# A minibinder interface with malonate decarboxylase subunit gamma

The starting design is a 65-residue minibinder that lays a helix and a strand against the gamma subunit of biotin-independent malonate decarboxylase.

Target sequence: MSLPLRSLLDALFPRGHDVAVEDSVLTGTASTDDGEVTVIGTADKLEVGVDHALALAETVLASTAAHPHRPIVMLVDTAGQRLARRDELLGINGCFAHLAQTLDLARRRGARLVTLGYGESVSGGCG

Starting binder: MSKKKKKEELSKEQQEYLKEVGKILDKLLKWMKKKGKSSTVTIKIHIDSLTPEYEYDGDSNVIPF

A model of the two together, with the target as the first chain:
Amino acid sequence: MSLPLRSLLDALFPRGHDVAVEDSVLTGTASTDDGEVTVIGTADKLEVGVDHALALAETVLASTAAHPHRPIVMLVDTAGQRLARRDELLGINGCFAHLAQTLDLARRRGARLVTLGYGESVSGGCG
Amino acid sequence: MSKKKKKEELSKEQQEYLKEVGKILDKLLKWMKKKGKSSTVTIKIHIDSLTPEYEYDGDSNVIPF
């Protein structure tokens, strides 16, 4: 896991956060001045495949069902969609459409959606 | 006084920048709640240039605060 992710979470959510990372997919919650938010996202320039997209959508649906007005903050470090033939055969485009639909449902049910893109545009430089 | 550093990629300046982004996020969430509309906002965090970029519902020239 990239070290910047922990620093990012600590800086964005100084009141606390409980975000798990599994297979470069982020899921969890955090505290803000306005209350709790659901946190989802990707890390390590993930090429998003079917399983990743379904995990994100499941989390959005659960958040909407339990807390329809809770904001959803998505932290994005993605290299785009996985283009492997296996994912195409499993219907990756449909899974992305499903994910988009779950986010739209969450928004229509009252969730505020904020995307924070934290990857890209930075070539490796280490001090 | 070690000089050969860890490869902590985030400097203190970058960390302070991220804290400012967090404050902006807090204000944005309150503003979106106060307006009573569901909307989407994208914040691009450019950690090497320390300059955030915003897109609000597809109109990047509208910042609500």

Along the binder's helix, Leu18, Leu25, Leu28 and Leu29 cover a nonpolar surface formed by target Leu8, Phe13, Pro71 and Val114, while binder Lys30 and Lys33 form salt bridges with target Asp33 and Asp34. The binder's backbone from Ser39 to Ile45 pairs with target Leu113, Thr115 and Gly117. All structures and effects on binding described here are computed rather than measured. Each variant is made from, and compared with, the best design so far, called the parent sequence.

## The helix face and the paired strand

The predicted affinity of the Leu18Ile and Leu29Ile variant is down. Binder Ile18 adds contacts with target Ala11 and Leu12, while Ile29 stays against target Pro71 but loses a backbone hydrogen bond to target Arg112. Isoleucine branches close to the backbone and may suit this helix less well, though either replacement could be responsible.

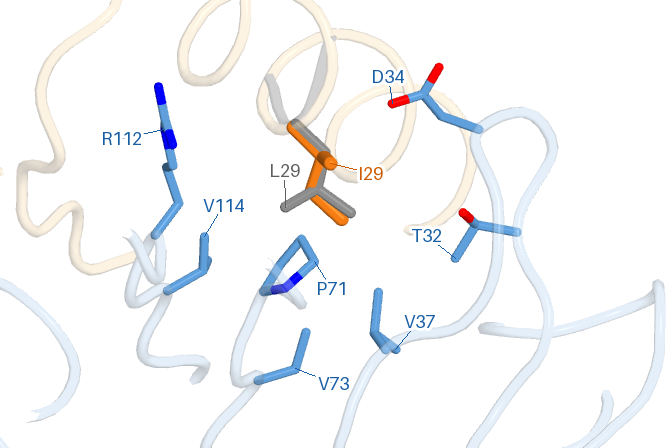
Leu29Ile, with the old side chain in gray, the new in orange, and target residues including Pro71, Arg112 and Val114 in blue. The close-ups each come from a single predicted structure, whose polar contacts are dashed; a bond that most other predictions lack is treated as absent in the text.

With Asp26Glu and Ile45Leu, the binder is predicted to be tighter than the parent sequence. On the helix, Asp26 lies near the like charge of target Asp33. The longer glutamate remains close to it, but bonds to its backbone and reaches a salt bridge with target Arg15, a plausible source of the gain. Just past the strand, binder Leu45 keeps target Gly117 and Tyr118 but releases Leu116. Both replacements are carried forward, their contributions unresolved.

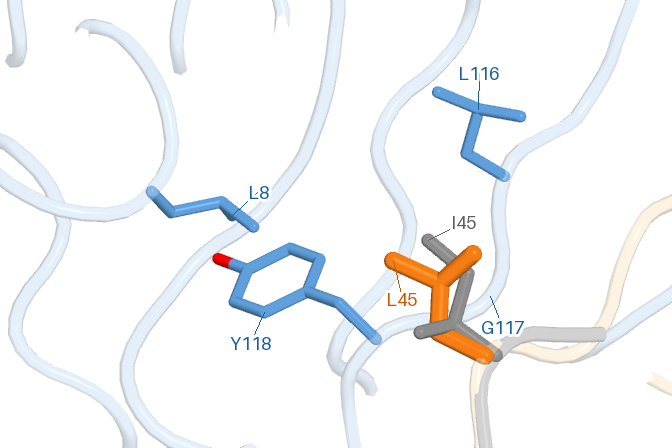
Ile45Leu beside target Leu8, Leu116, Gly117 and Tyr118.

Given Gln15Gly and Leu25Phe, the variant is expected to fall short of the parent sequence in binding. Binder Phe25 adds target Leu12 and Val73 to the leucine's contacts, but the binder shifts and its Glu26 loses the bridge to target Arg15. Binder Gln15 only grazes the target, so any cost of glycine may lie in a less stable helix.

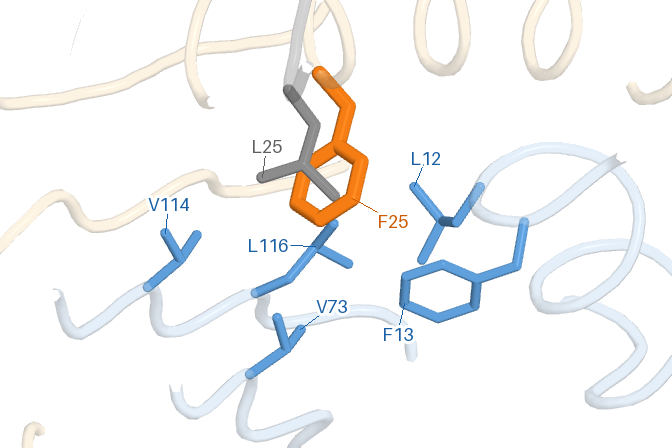
Leu25Phe among target Leu12, Phe13, Val73 and Val114.

Placing Leu18Glu and Ile43Phe on the binder greatly decreases its computed affinity. The original residues rest on target Leu8 and Leu116, respectively, whereas the variant cannot be placed reliably. A charge against a nonpolar patch is a reasonable suspect, but no dependable contacts confirm it.

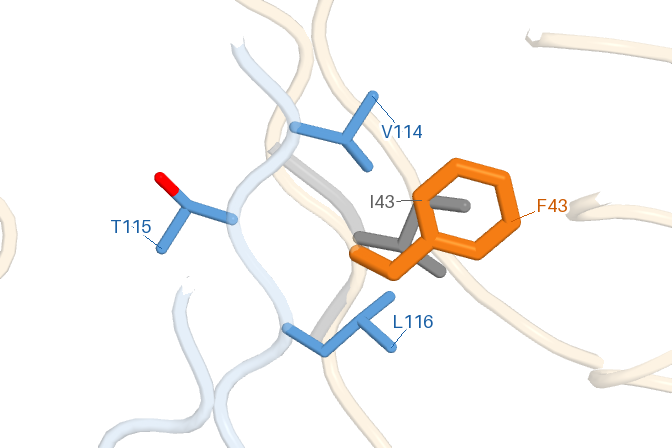
Ile43Phe with target Val114, Thr115 and Leu116.

Judged against the parent sequence, the Leu28Trp and Lys33Trp variant has a far looser modelled hold. Binder position 28 leaves target Val114, and position 33 loses its salt bridge to target Asp34 while still touching Arg112. The binder also moves, suggesting that the helix cannot seat both bulky rings in its former position.

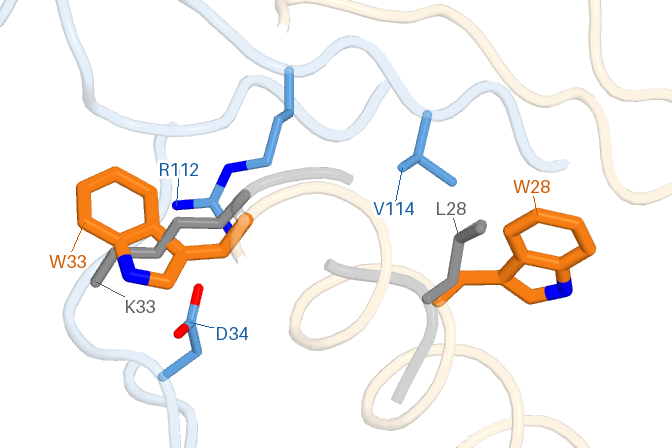
Lys33Trp and Leu28Trp near target Asp34, Arg112 and Val114.

## The end of the strand and the target's acidic loop

Predicted affinity for the Lys44Arg and Leu45Tyr variant goes down. Binder position 44 only skims the target with either side chain, and Tyr45 preserves the backbone bond to target Gly117 and the contact with Tyr118. The binder shifts, but these local contacts do not explain the loss.

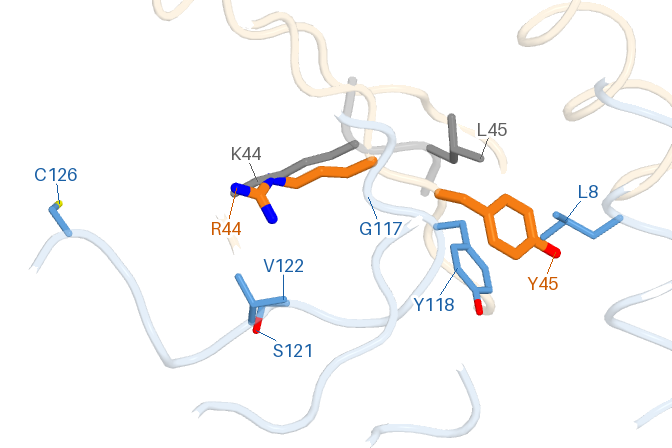
Leu45Tyr and Lys44Arg near target Gly117, Tyr118 and Cys126.

For Lys30His with Leu45Trp, the prediction is lower affinity. Binder His30 exchanges a salt bridge with target Asp33 for a hydrogen bond, and Trp45 adds contact with target Leu116. That extra packing brings no net benefit, perhaps because the ring is too large for the site, although its effect is not isolated.

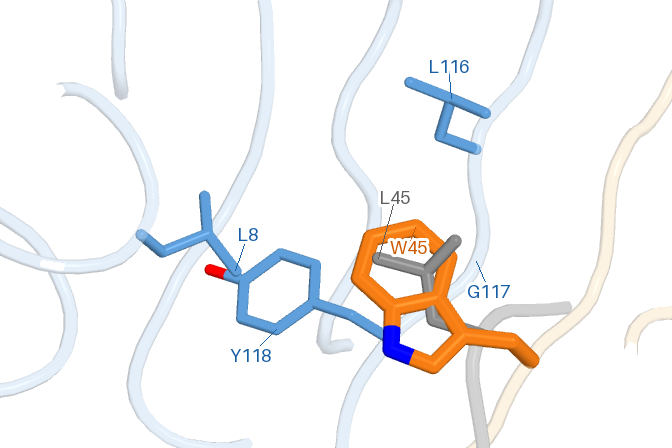
Leu45Trp against target Leu8, Leu116, Gly117 and Tyr118.

With Glu8Ile and Glu26Lys, the binder is predicted to be looser than the parent sequence. Binder Lys26 pairs with target Asp33, but the bridge to target Arg15 disappears, as does the one from binder Lys30 to that aspartate. The new lysine thus appears to take over a partner already engaged. In the binder's opening loop, position 8 also loses contact with target Met1.

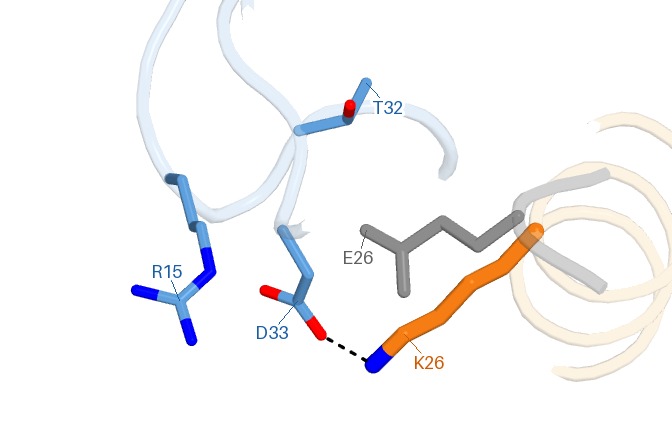
Glu26Lys beside target Arg15, Thr32 and Asp33.

Given Leu45Asp alone, binding is expected to fall far short of the parent sequence. The backbone bond to target Gly117 survives, but the side chain moves from target Tyr118 to Leu116 as the binder shifts. The likely cost is stripping water from a carboxylate in nonpolar surroundings.

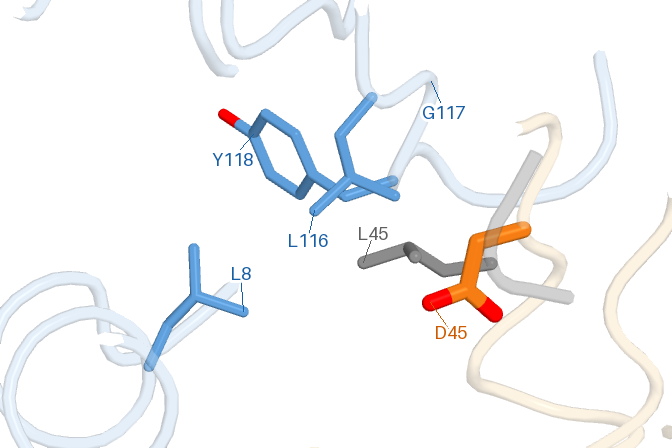
Leu45Asp with target Leu8, Leu116, Gly117 and Tyr118.

Introducing Lys33Arg and Leu45His decreases computed affinity relative to the parent sequence. Binder Arg33 retains the bridge to target Asp34 but brings its positive charge close to target Arg112. Binder His45 keeps its backbone bond and loses the packing against target Tyr118. Either change could account for the decline.

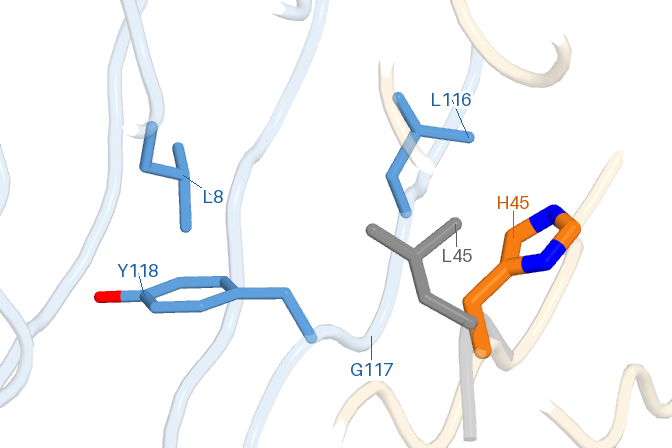
Leu45His near target Leu8, Leu116, Gly117 and Tyr118.

Compared with the parent sequence, the Ile43Phe and Lys44Gln variant has a looser predicted hold. Binder Phe43 maintains the strand's bonds to target Thr115 and Gly117 and still lies on Leu116, while position 44 remains marginal. The contacts offer no clear cause, though isoleucine may simply fit this strand better.

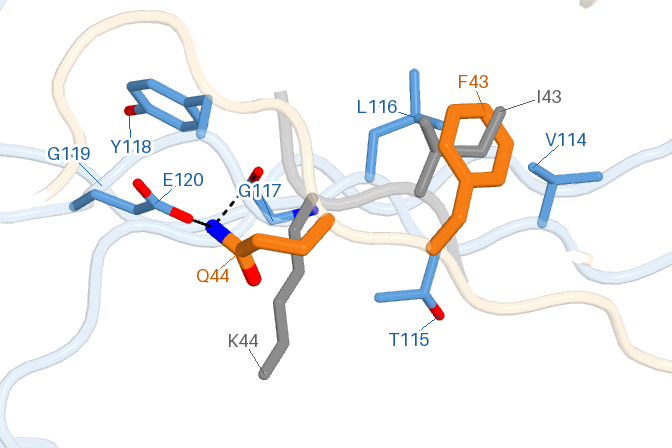
Ile43Phe and Lys44Gln alongside target Thr115, Leu116, Gly117 and Gly119.

Predicted affinity falls for Leu28Tyr with Ile47Val. On the binder's helix, position 28 loses target Val114, as it does with tryptophan. In the loop beyond the strand, the shorter Val47 no longer reaches target Leu3. Both losses remove nonpolar packing, which new contacts from the binder's tail apparently do not offset.

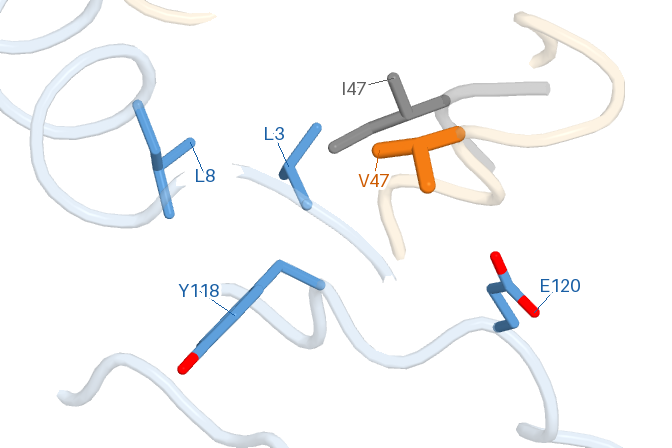
Ile47Val near target Leu3, Leu8 and Tyr118.

## The connecting loop and its flanking segments

For Lys37Ser, the prediction is higher affinity. This position lies in the loop joining the binder's helix to its strand, and neither side chain touches the target persistently. Binder Ile47 gains contact with target Tyr118, but that change elsewhere does not readily explain the result, which may reflect an altered loop conformation. Ser37 joins the parent sequence.

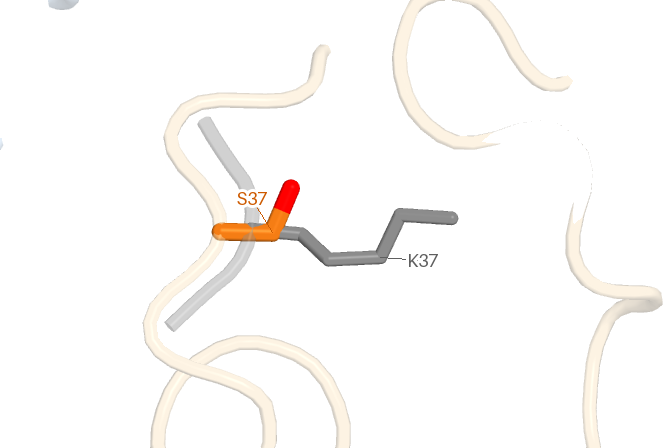
Lys37Ser, with no target residue near enough to be drawn.

With Lys30Tyr, the binder is predicted to be on par with the parent sequence. This helix position loses its salt bridge to target Asp33, and the tyrosine merely brushes target Arg112. Either the bridge contributes little, or new packing by binder Ile63 and Pro64 compensates. Lys30 is retained.

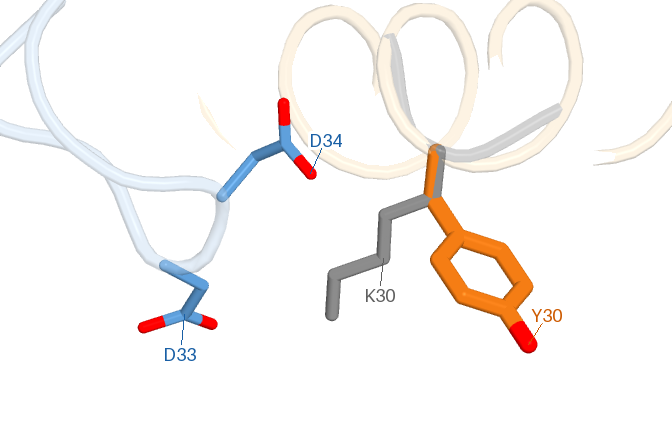
Lys30Tyr beside target Asp33 and Asp34.

Given Ile43His and Leu45Asn, the variant is expected to bind far more weakly than the parent sequence. Polar side chains replace the aliphatic ones that cover target Leu116 and Tyr118, and no trustworthy arrangement of the complex emerges. Loss of hydrophobic support for the strand is a plausible inference.

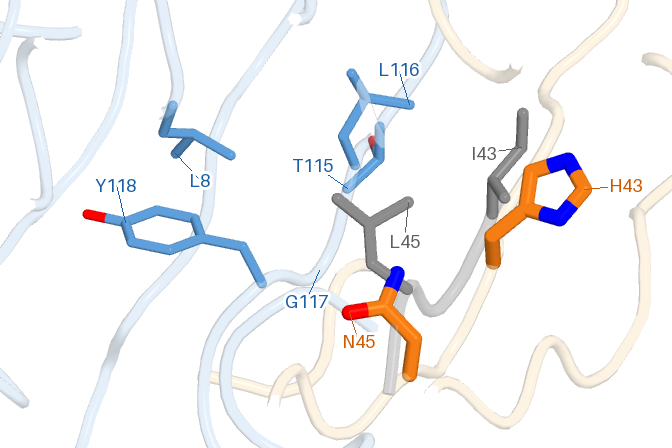
Leu45Asn and Ile43His, laid onto the earlier design's pose, with target Thr115, Leu116, Gly117 and Tyr118.

Placing Lys19Arg and Ser38Ile on the binder increases its computed affinity. On the helix, Arg19 rests on target Ala11 just as the lysine does. In the connecting loop, Ile38 gives up the serine's hydrogen bonds to target Arg107 for a backbone bond to target Arg112. The binder shifts, bringing its Ser39, Leu45 and Ile63 against target Arg107, Leu116 and Phe96, respectively. This reseating may underlie the gain, which cannot be assigned to either replacement alone. Both enter the parent sequence.

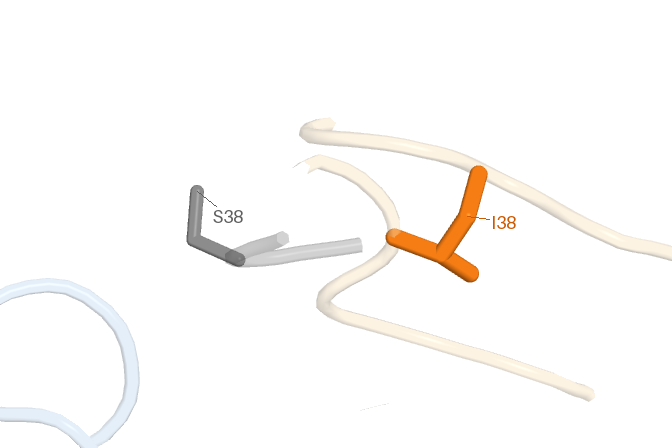
Ser38Ile, with the old binder laid onto the new pose and no target residue close enough to draw.

## The nonpolar contacts from helix to tail

Judged against the parent sequence, the Leu45Ala variant's modelled hold is looser. Alanine keeps the backbone bond to target Gly117 but gives up the packing against Leu116, Gly117 and Tyr118. In the binder's tail, Phe65 also loses part of its footing. Backbone pairing alone seems insufficient to replace what leucine provides here.

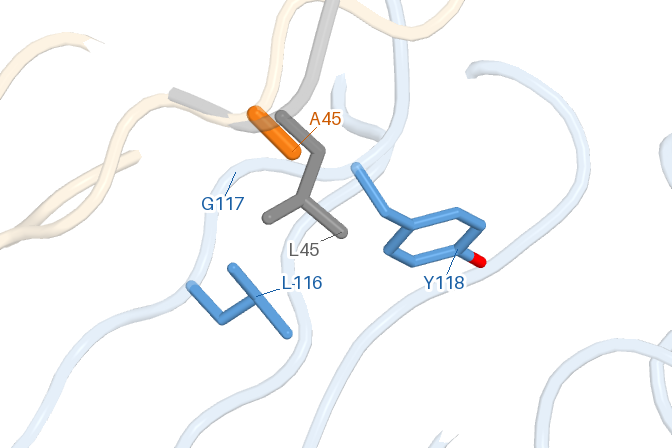
Leu45Ala beside target Leu116, Gly117 and Tyr118.

Predicted affinity for the Glu8Asn and Thr40Pro variant stays about the same. Binder Asn8 settles against target Pro4, which the glutamate only grazes. At the start of the strand, Pro40 keeps target Leu113 and adds Arg107, while binder Ser39 loses its backbone bond to the former and its contact with the latter. Gains and losses may cancel, and neither replacement is kept.

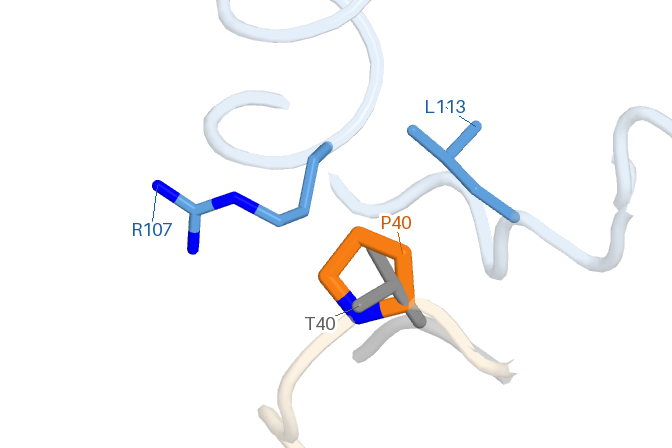
Thr40Pro with target Arg107 and Leu113.

For Leu28Pro with Phe65Tyr, predicted affinity is sharply down. Binder Pro28 loses target Val114, and Tyr65 leaves the site where phenylalanine meets target residues including Ile40, Leu56, Met74 and Val76. The whole binder shifts. Proline probably distorts the helix, and the tyrosine hydroxyl may be unwelcome in a largely nonpolar site, but the two effects cannot be separated.

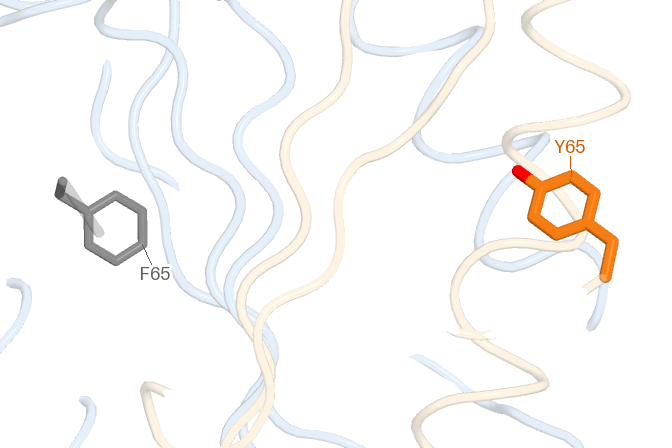
Phe65Tyr, with the old binder laid onto the new pose and no target residue within drawing range.

## The interface as a whole

The best design carries Lys19Arg, Asp26Glu, Lys37Ser, Ser38Ile and Ile45Leu. It is predicted to bind far better than the starting design, and its interface is modelled with confidence.

Final binder: MSKKKKKEELSKEQQEYLREVGKILEKLLKWMKKKGSISTVTIKLHIDSLTPEYEYDGDSNVIPF

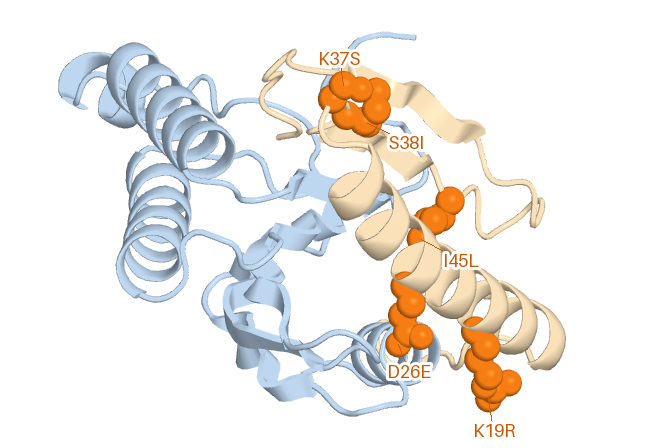
The final complex, with the target in pale blue, the binder in pale orange and the side chains that differ from the start as orange spheres.

The predictions favor a binder whose strand pairs with target Leu113, Thr115 and Gly117, supported by medium-sized aliphatic side chains: binder Ile43 on target Leu116, and binder Leu45 on target Leu116 and Tyr118. The evidence is most direct at position 45, where alanine alone lowers predicted affinity and aspartate alone lowers it greatly. Aromatic or neutral polar residues at either position also fare worse, although always in company with another replacement.

On the binder's helix, the predictions favor leucine at positions 18, 25, 28 and 29, facing target Leu8, Phe13, Val114 and Pro71. At the polar edge, they favor binder Glu26 within reach of target Arg15 and binder Lys33 opposite target Asp34, whereas the bridge from binder Lys30 appears dispensable. The binder's connecting loop does best with Ser37 and Ile38, the latter tested only together with Arg19, and its tail places Phe65 against target Met74 and Val76. The features to avoid, judging mostly from paired replacements, are charge, bulky rings or proline on the helix's nonpolar face, a positive charge at binder position 26, and the loss of aliphatic packing at the end of the strand.